# A nanobody against an Xre/MbcA/ParS-like antitoxin domain

## The starting design

The target is an antitoxin Xre/MbcA/ParS-like toxin-binding domain-containing protein from Microvirga, possibly a single domain of it. The binder is a 122-residue nanobody, numbered sequentially rather than by an antibody scheme. All structures and binding outcomes here are computer predictions, not measurements.

Target: MPLNGSDREFTPYTAEKVDPLVDQAITHLERQIEQLRSLKGATPEIAMVIGKAHEIFGDLGALWLVRQNQVLQARPLDLIAQGKTDQVLQLLGQIEYGVYV

Starting nanobody: QVQLQESGGGLVQPGGSLTLSCAASGYDFSLLTLGWFRQAPGKENEGVAAITSRGGTTTYADSVKGRFTISRDNAKDTVYLRMNSLKPEDTAIYYCASNIPNFELDSSETYWGQGTQVTVSS

The predicted pose of the binder on its target:
């Protein structure tokens, strides 16, 4: 009897088992939405960074400020609050220009 | 992903003019920083000019300032390099390059065209 890999590859996931995973993803997105809403009414400094990020990332620009940044090792918004806006703008410039800088 | 096709190269006499074109596809052109590099025989690759995505900010190498103009036409997904007052030292293969931001990695990546030859000689 030849081995049939299709049956062996099947893992029986059910709605009961995966619904909590879907809820967890929903909760993660809702938290991101809340963080974005906190950008409303931005100070002039934050507004400038939002605008620059929008030029670079388009519709994802504002989200870039509130997510953990792999290069900066912090949220850009938090670095701005610490008076480190120059570091945030420097990274945005590096991202925008790439090899041209 | 992004594809860049240069055109407009050729042979021109010193003092002449030439316009290079670079058509981009496979990405949202409005988000690209685009520009030109060149490589002359036996020399390192040199940045020539760049134009940012939405703001249209331009930068130029000192060796071409006042003689070259970069522009973009977002309706045609094309960037142009107008080269005036050409000199023999402008002879090179000219490459269109595109910089694409990577949102997930907080970085960017550069894509290159195949190049077009510009020869300035009498």
């Amino acid at each position: 009897m030849p081995l049939n890999g299709s049956d062996r590859e099947f893992t029986p996931y059910t709605a009961e088992k995966v619904d909590p995973l879907v809820d967890q993803a929903i909760t993660h997105l809702e938290r991101q939405i809340e963080q974005l809403r906190s950008l409303k009414g931005a100070t002039p400094e934050i507004a400038m960074v939002i605008g620059k990020a929008h030029e670079i990332f388009g519709d994802l620009g504002a989200l870039w400020l509130v997510r953990q940044n792999q290069v900066l090792q912090a949220r850009p918004l938090d670095l701005i609050a610490q008076g480190k806006t120059d570091q945030v703008l420097q990274l945005l410039g590096q991202i925008e220009y790439g090899v041209y800088v | 992903q992004v594809q860049l096709q240069e055109s407009g190269g050729g042979l021109v006499q010193p003092g002449g003019s030439l316009t290079l074109s670079c058509a981009a596809s496979g990405y949202d052109f409005s988000l690209l920083t685009l520009g030109w590099f060149r490589q002359a025989p036996g020399k390192e690759n040199e940045g020539v000019a760049a134009i940012t995505s939405r703001g249209g900010t331009t930068t130029y190498a000192d060796s071409v300032k006042g003689r070259f103009t970069i522009s973009r036409d977002n309706a045609k997904d094309t960037v142009y390099l107008r080269m005036n007052s050409l000199k023999p030292e402008d002879t090179a293969i000219y490459y269109c390059a595109s910089n694409i931001p990577n949102f997930e990695l907080d970085s960017s990546e550069t894509y290159w065209g195949q190049g077009t030859q510009v020869t300035v000689s009498s």

The nanobody's CDR3 lies across the target's helices. Its P101 rests on target I56, F57 and I95, and its F103 sits among target F57, L60, L63, W64 and R67. Binder E104 and D106 make polar contacts around the target loop from R67 to Q70. CDR1, CDR2 and the framework meet the target's C-terminal stretch, E96 to Y100, while CDR2 also reaches target E55.

Each variant is compared with the template, the best design up to that point. Mutations always refer to the binder.

## The rim and the target's C-terminus

S107T, in CDR3, is predicted to be neutral. Serine and threonine both only graze target I95, so the added methyl group appears to have little to do. The template is unchanged.

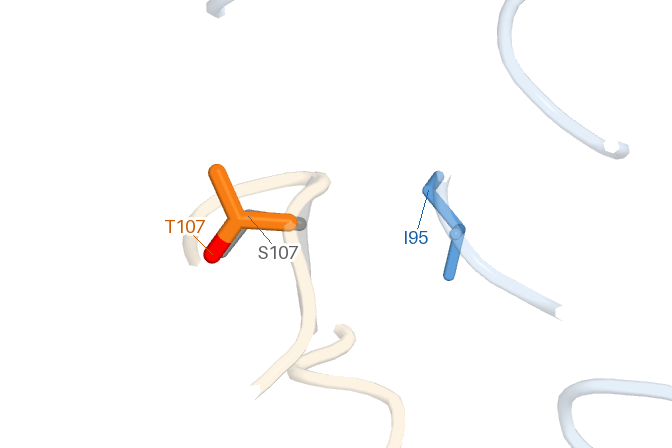
S107T beside target I95, with the old side chain in gray, the new one in orange and the target in blue. The close-ups each come from a single predicted structure, whose polar contacts are dashed; some don't hold up in repeat predictions, and the text doesn't count them.

G35A, in CDR1, also leaves predicted binding about level and is not kept. The glycine backbone hydrogen-bonds to target Y100, whereas alanine has no steady contact. Binder A97 loses its own bond to that tyrosine, and binder F37 and T110 lose their packing on target V99. The contacts do not explain why these losses cost so little.

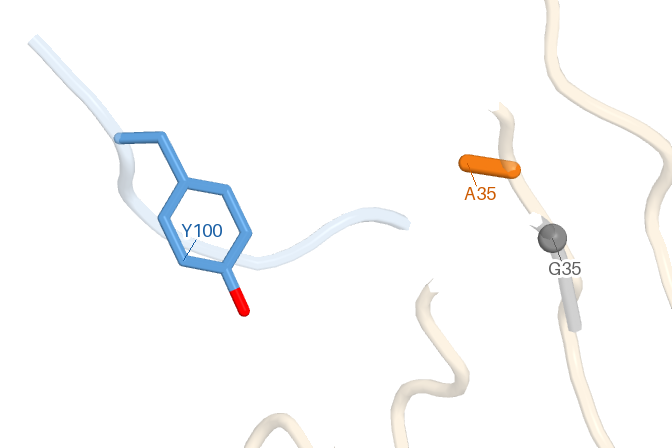
G35A beside target Y100.

G55V, in CDR2, gives a better predicted binder and becomes the template. Glycine makes no steady contact, but valine packs against target E55. Its branched side chain probably adds buried surface along the glutamate's nonpolar stem.

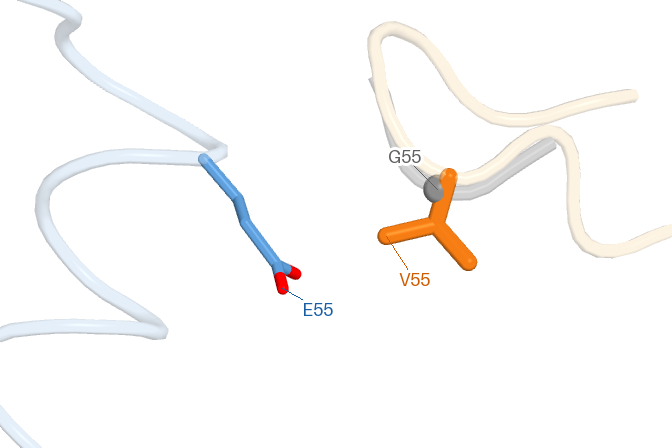
G55V beside target E55.

## CDR3 and the neighbouring loops

The combination of L34M (CDR1), R54Y (CDR2), and E104D and D106E (CDR3) is predicted to be strongly deleterious. In the template, L34 only brushes target Y100, R54 bonds to the backbone of target H54 and E55, E104 forms a salt bridge with target R67, and D106 bonds to target W64, N69 and Q70. The variant has no reliable pose and is dropped. Both acids keep their charge but change length, which may misplace their carboxylates, though no single mutation can be blamed.

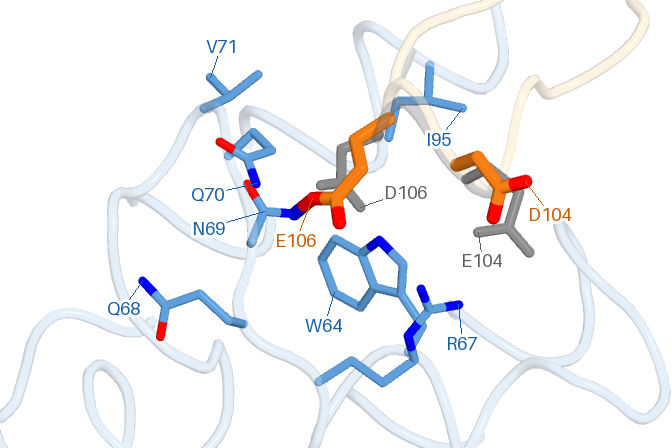
D106E and E104D with target W64, R67 to V71, and I95.

Together, the CDR3 mutations A97Y, P101V and F103M are predicted to be neutral. The new tyrosine trades a backbone bond to target Y100 for one to the backbone of target Y97, and packs on target V99 and Y100. Valine keeps proline's partners. Methionine retains packing on target F57, L60 and W64, but not on L63 or R67. Elsewhere, binder R54 and T59 gain contacts and G35 loses its bond. Gains may offset losses, and the template stays.

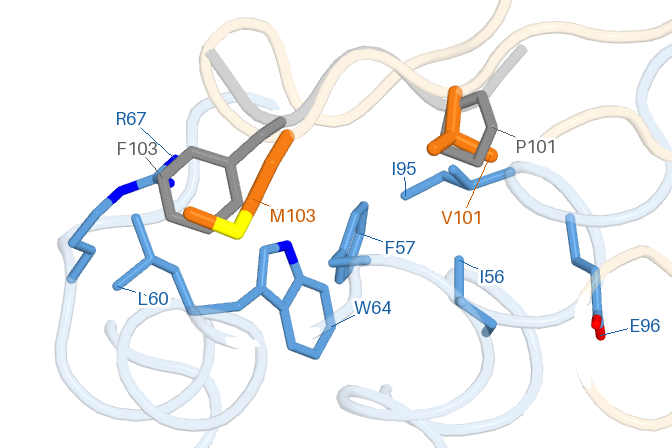
F103M and P101V with target I56, F57, L60, W64, R67, I95 and E96.

A variant with A50R and T57V in CDR2 and N102K and T110K in CDR3 is a far poorer predicted binder. In the template, A50 and T110 pack on target Y100 and V99, while T57 and N102 make only glancing contacts. Long, charged side chains may crowd the snug nonpolar sites, but the variant cannot be placed with confidence, so the cause is uncertain. It is discarded.

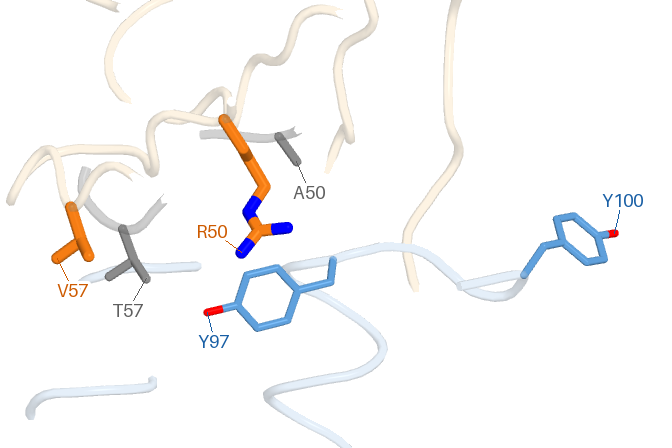
A50R and T57V with target Y97 and Y100.

S53A in CDR2, with E104Y and S107T in CDR3, is predicted to be beneficial, and all three enter the template. Position 53 loses a faint contact with target E55. Tyrosine at 104 gives up the salt bridge to target R67 and the backbone bond to target Q70. T107 skims target V71 as well as I95, and binder G35 loses its bond to target Y100. These changes are mostly losses and do not account for the improvement.

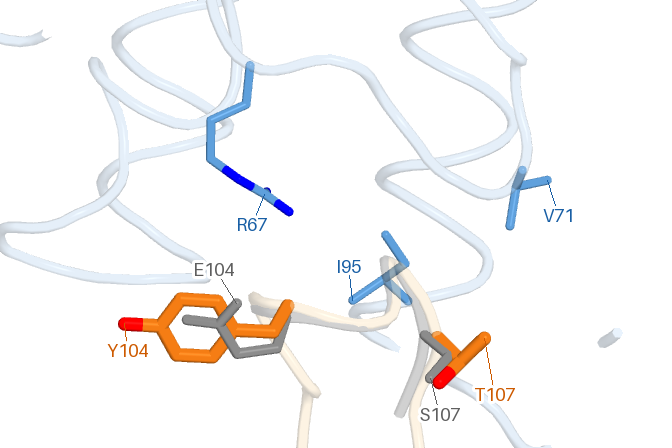
E104Y and S107T with target R67, V71 and I95.

## The CDR3 tip and its surroundings

L105R, in CDR3, makes no appreciable difference to predicted binding and is not adopted. Both side chains lie at the fringe of target Q70 and V71, where a charge can presumably remain in water.

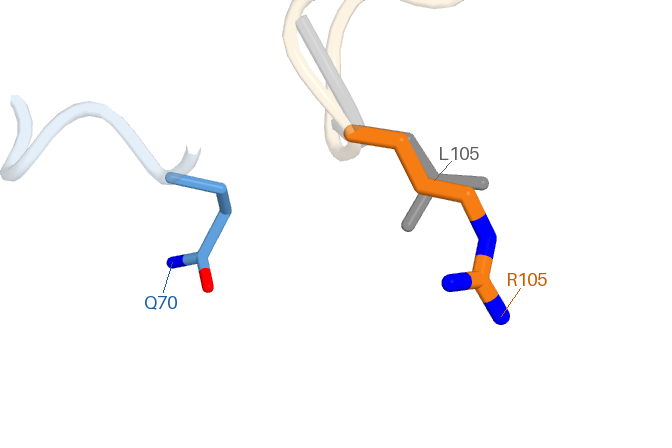
L105R beside target Q70.

Combining T52V in CDR2 with N102D, F103L and L105K in CDR3 yields a much poorer predicted binder, and the template stands. Before mutation, T52 packs on target E96 and Y97, F103 fills the patch around target W64, and N102 and L105 are peripheral. No dependable pose emerges. Losing the aromatic ring is a plausible cause, although this variant does not isolate it.

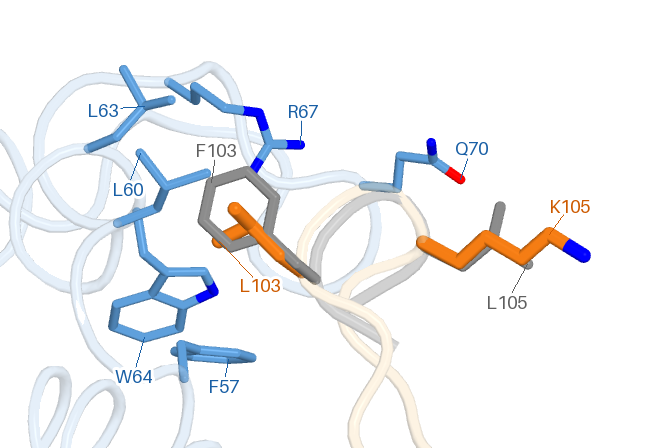
F103L and L105K with target F57, L60, L63, W64, R67 and Q70.

T33S, R54G and F103N, one in each CDR, are together predicted to be highly deleterious and are rejected. T33 normally bonds to the backbone of target E96 and packs on target Y97, while R54 bonds to the backbone of target E55 and I56. Every replacement is smaller, and asparagine offers a polar amide to a largely hydrophobic patch. Lost packing could explain why the model finds no convincing pose.

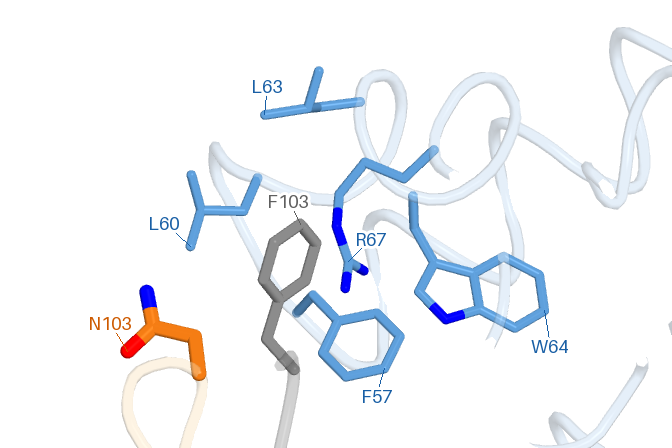
F103N, with the variant laid onto the earlier design's pose, among target F57, L60, L63, W64 and R67.

The CDR3 set I100K, N102D, Y104E and L105R produces a better predicted binder and becomes the template. Glutamate at 104 restores the salt bridge to target R67 and the backbone bond to target Q70. Position 100 still has no steady contact, and 102 and 105 remain marginal. Binder G35 regains its bond to target Y100, while A50 loses packing on target Y97. The salt bridge may contribute, but it is not isolated, and an earlier variant improved while losing it.

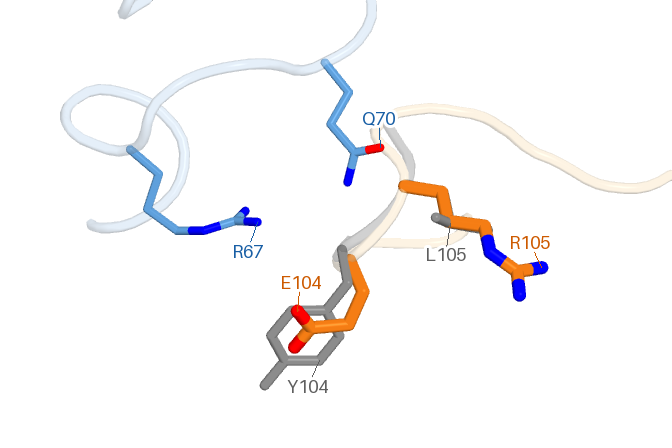
Y104E and L105R with target R67 and Q70.

## Around target W64 and I95

With F103H, D106E and S108F in CDR3, the design is a far poorer predicted binder and is set aside. Histidine is more polar than the ring it replaces, glutamate lengthens the acid that bonds to target W64 and N69, and phenylalanine adds bulk where serine fits against target I95. Any of these could disturb the loop, and the resulting pose is too uncertain to distinguish them.

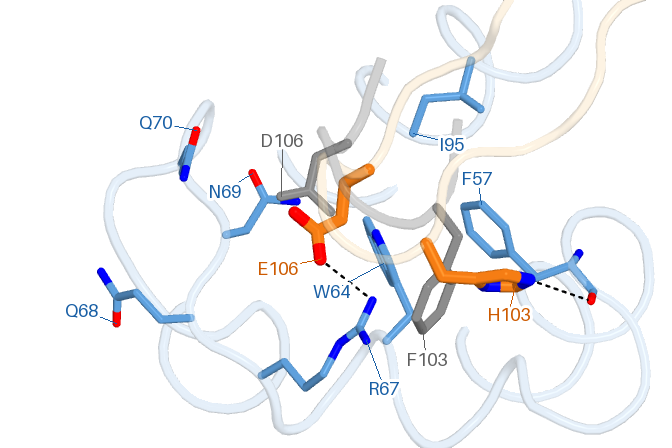
D106E and F103H with target F57, W64, R67 to Q70, and I95.

F103L alone is predicted to be strongly deleterious and is not kept. Leucine retains packing on target F57, L60 and W64 and the backbone bond to target R67, but no longer packs on L63 or R67. Binder P101 also loses target I95. The broad, flat ring appears to fill this site better. Methionine gave up the same packing without a net penalty, perhaps because it is more flexible or because its companion mutations compensated.

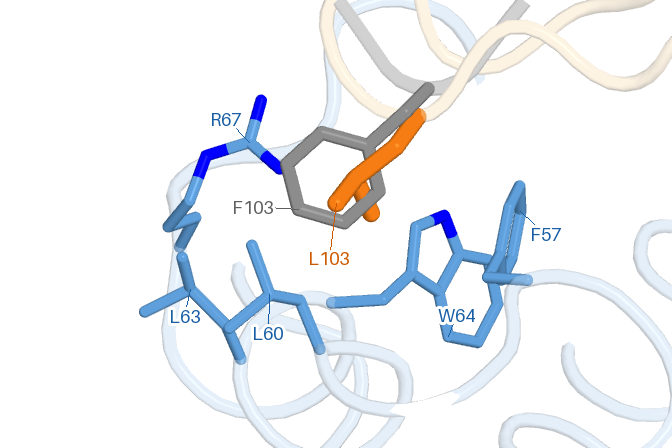
F103L among target F57, L60, L63, W64 and R67.

D106L likewise gives a far poorer predicted binder, leaving the template in place. Aspartate hydrogen-bonds to target W64 and N69 and to the backbone of target Q70. A leucine side chain cannot form such bonds, which probably explains why no credible pose is found.

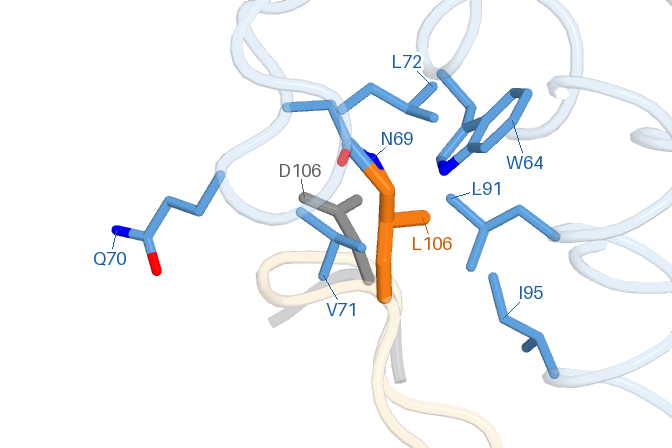
D106L with target W64, N69 to L72, L91 and I95.

T52Q and T57W in CDR2, with N99Q in CDR3, are predicted to be deleterious and are not carried forward. Q52 keeps target E96 but loses target Y97, and W57 packs on target E96 in place of a light touch on Y97. Q99 extends its backbone bonding from target I95 and E96 to target Q94, I95, G98 and V99. Binder L31 gains target F57, while binder T33 and W112 lose target Y97 and V99. The larger side chains may make their new contacts at the expense of the existing fit.

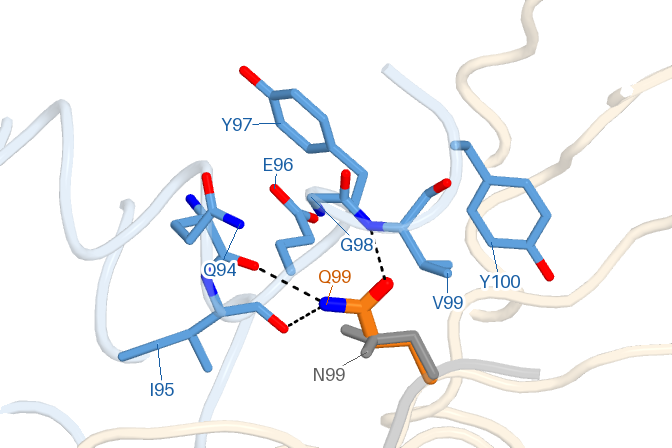
N99Q with the target stretch from Q94 to Y100.

D106E on its own is predicted to be severely deleterious and is rejected. Glutamate still bonds to target N69 and Q70 but loses target W64, and binder E104 loses its backbone bond to target Q70. Since the charge is unchanged, the extra methylene probably pushes the carboxylate out of register.

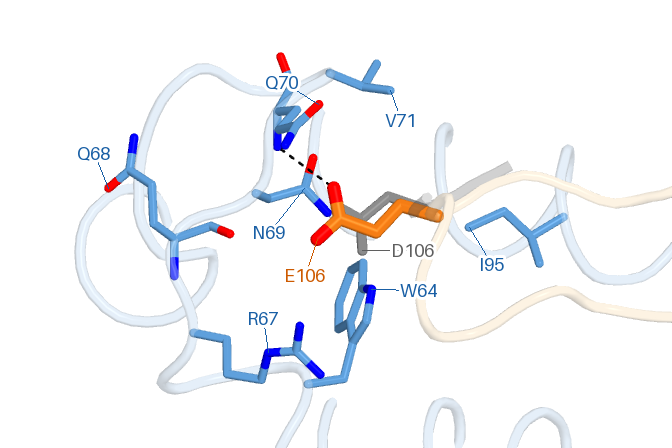
D106E with target W64, R67 to V71, and I95.

## The final design

The best design is the template set by the eleventh variant. It differs from the start by S53A, G55V, I100K, N102D, L105R and S107T, with position 104 back to glutamate. It is a far better predicted binder than the starting nanobody, and its modelled interface is moderately confident.

Final nanobody: QVQLQESGGGLVQPGGSLTLSCAASGYDFSLLTLGWFRQAPGKENEGVAAITARVGTTTYADSVKGRFTISRDNAKDTVYLRMNSLKPEDTAIYYCASNKPDFERDTSETYWGQGTQVTVSS

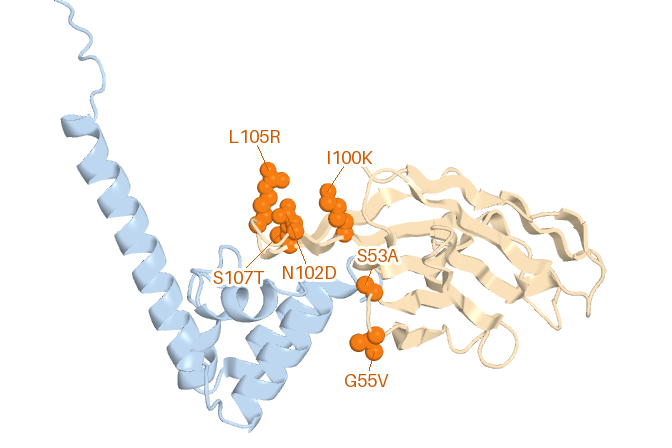
The final complex, with the target in pale blue, the binder in pale orange and the side chains that differ from the start as orange spheres.

## What the target wants from a binder

The predictions favor two CDR3 anchors. One is phenylalanine at binder position 103, covering target F57, L60, L63, W64 and R67. The other is aspartate at 106, whose short polar side chain reaches target W64, N69 and Q70. Leucine at either position, or glutamate at 106, sharply lowers predicted binding.

Along the target stretch from I95 to Y100, the predictions favor keeping the compact binder residues T33, A50, T52, N99, S108 and T110, supported by framework F37 and W112. Variants that enlarge A50, T52, N99, S108 or T110 fare worse, though always with other mutations present. In CDR2, valine at 55 is favored over glycine against target E55, the only gain traced to a single mutation.

Glutamate at binder 104 pairs with target R67 but appears dispensable. Peripheral positions 100, 102 and 105 accept charged residues, and 107 takes serine or threonine. The predictions thus favor modest changes at the rim, and disfavor altering the shape or polarity of the anchors.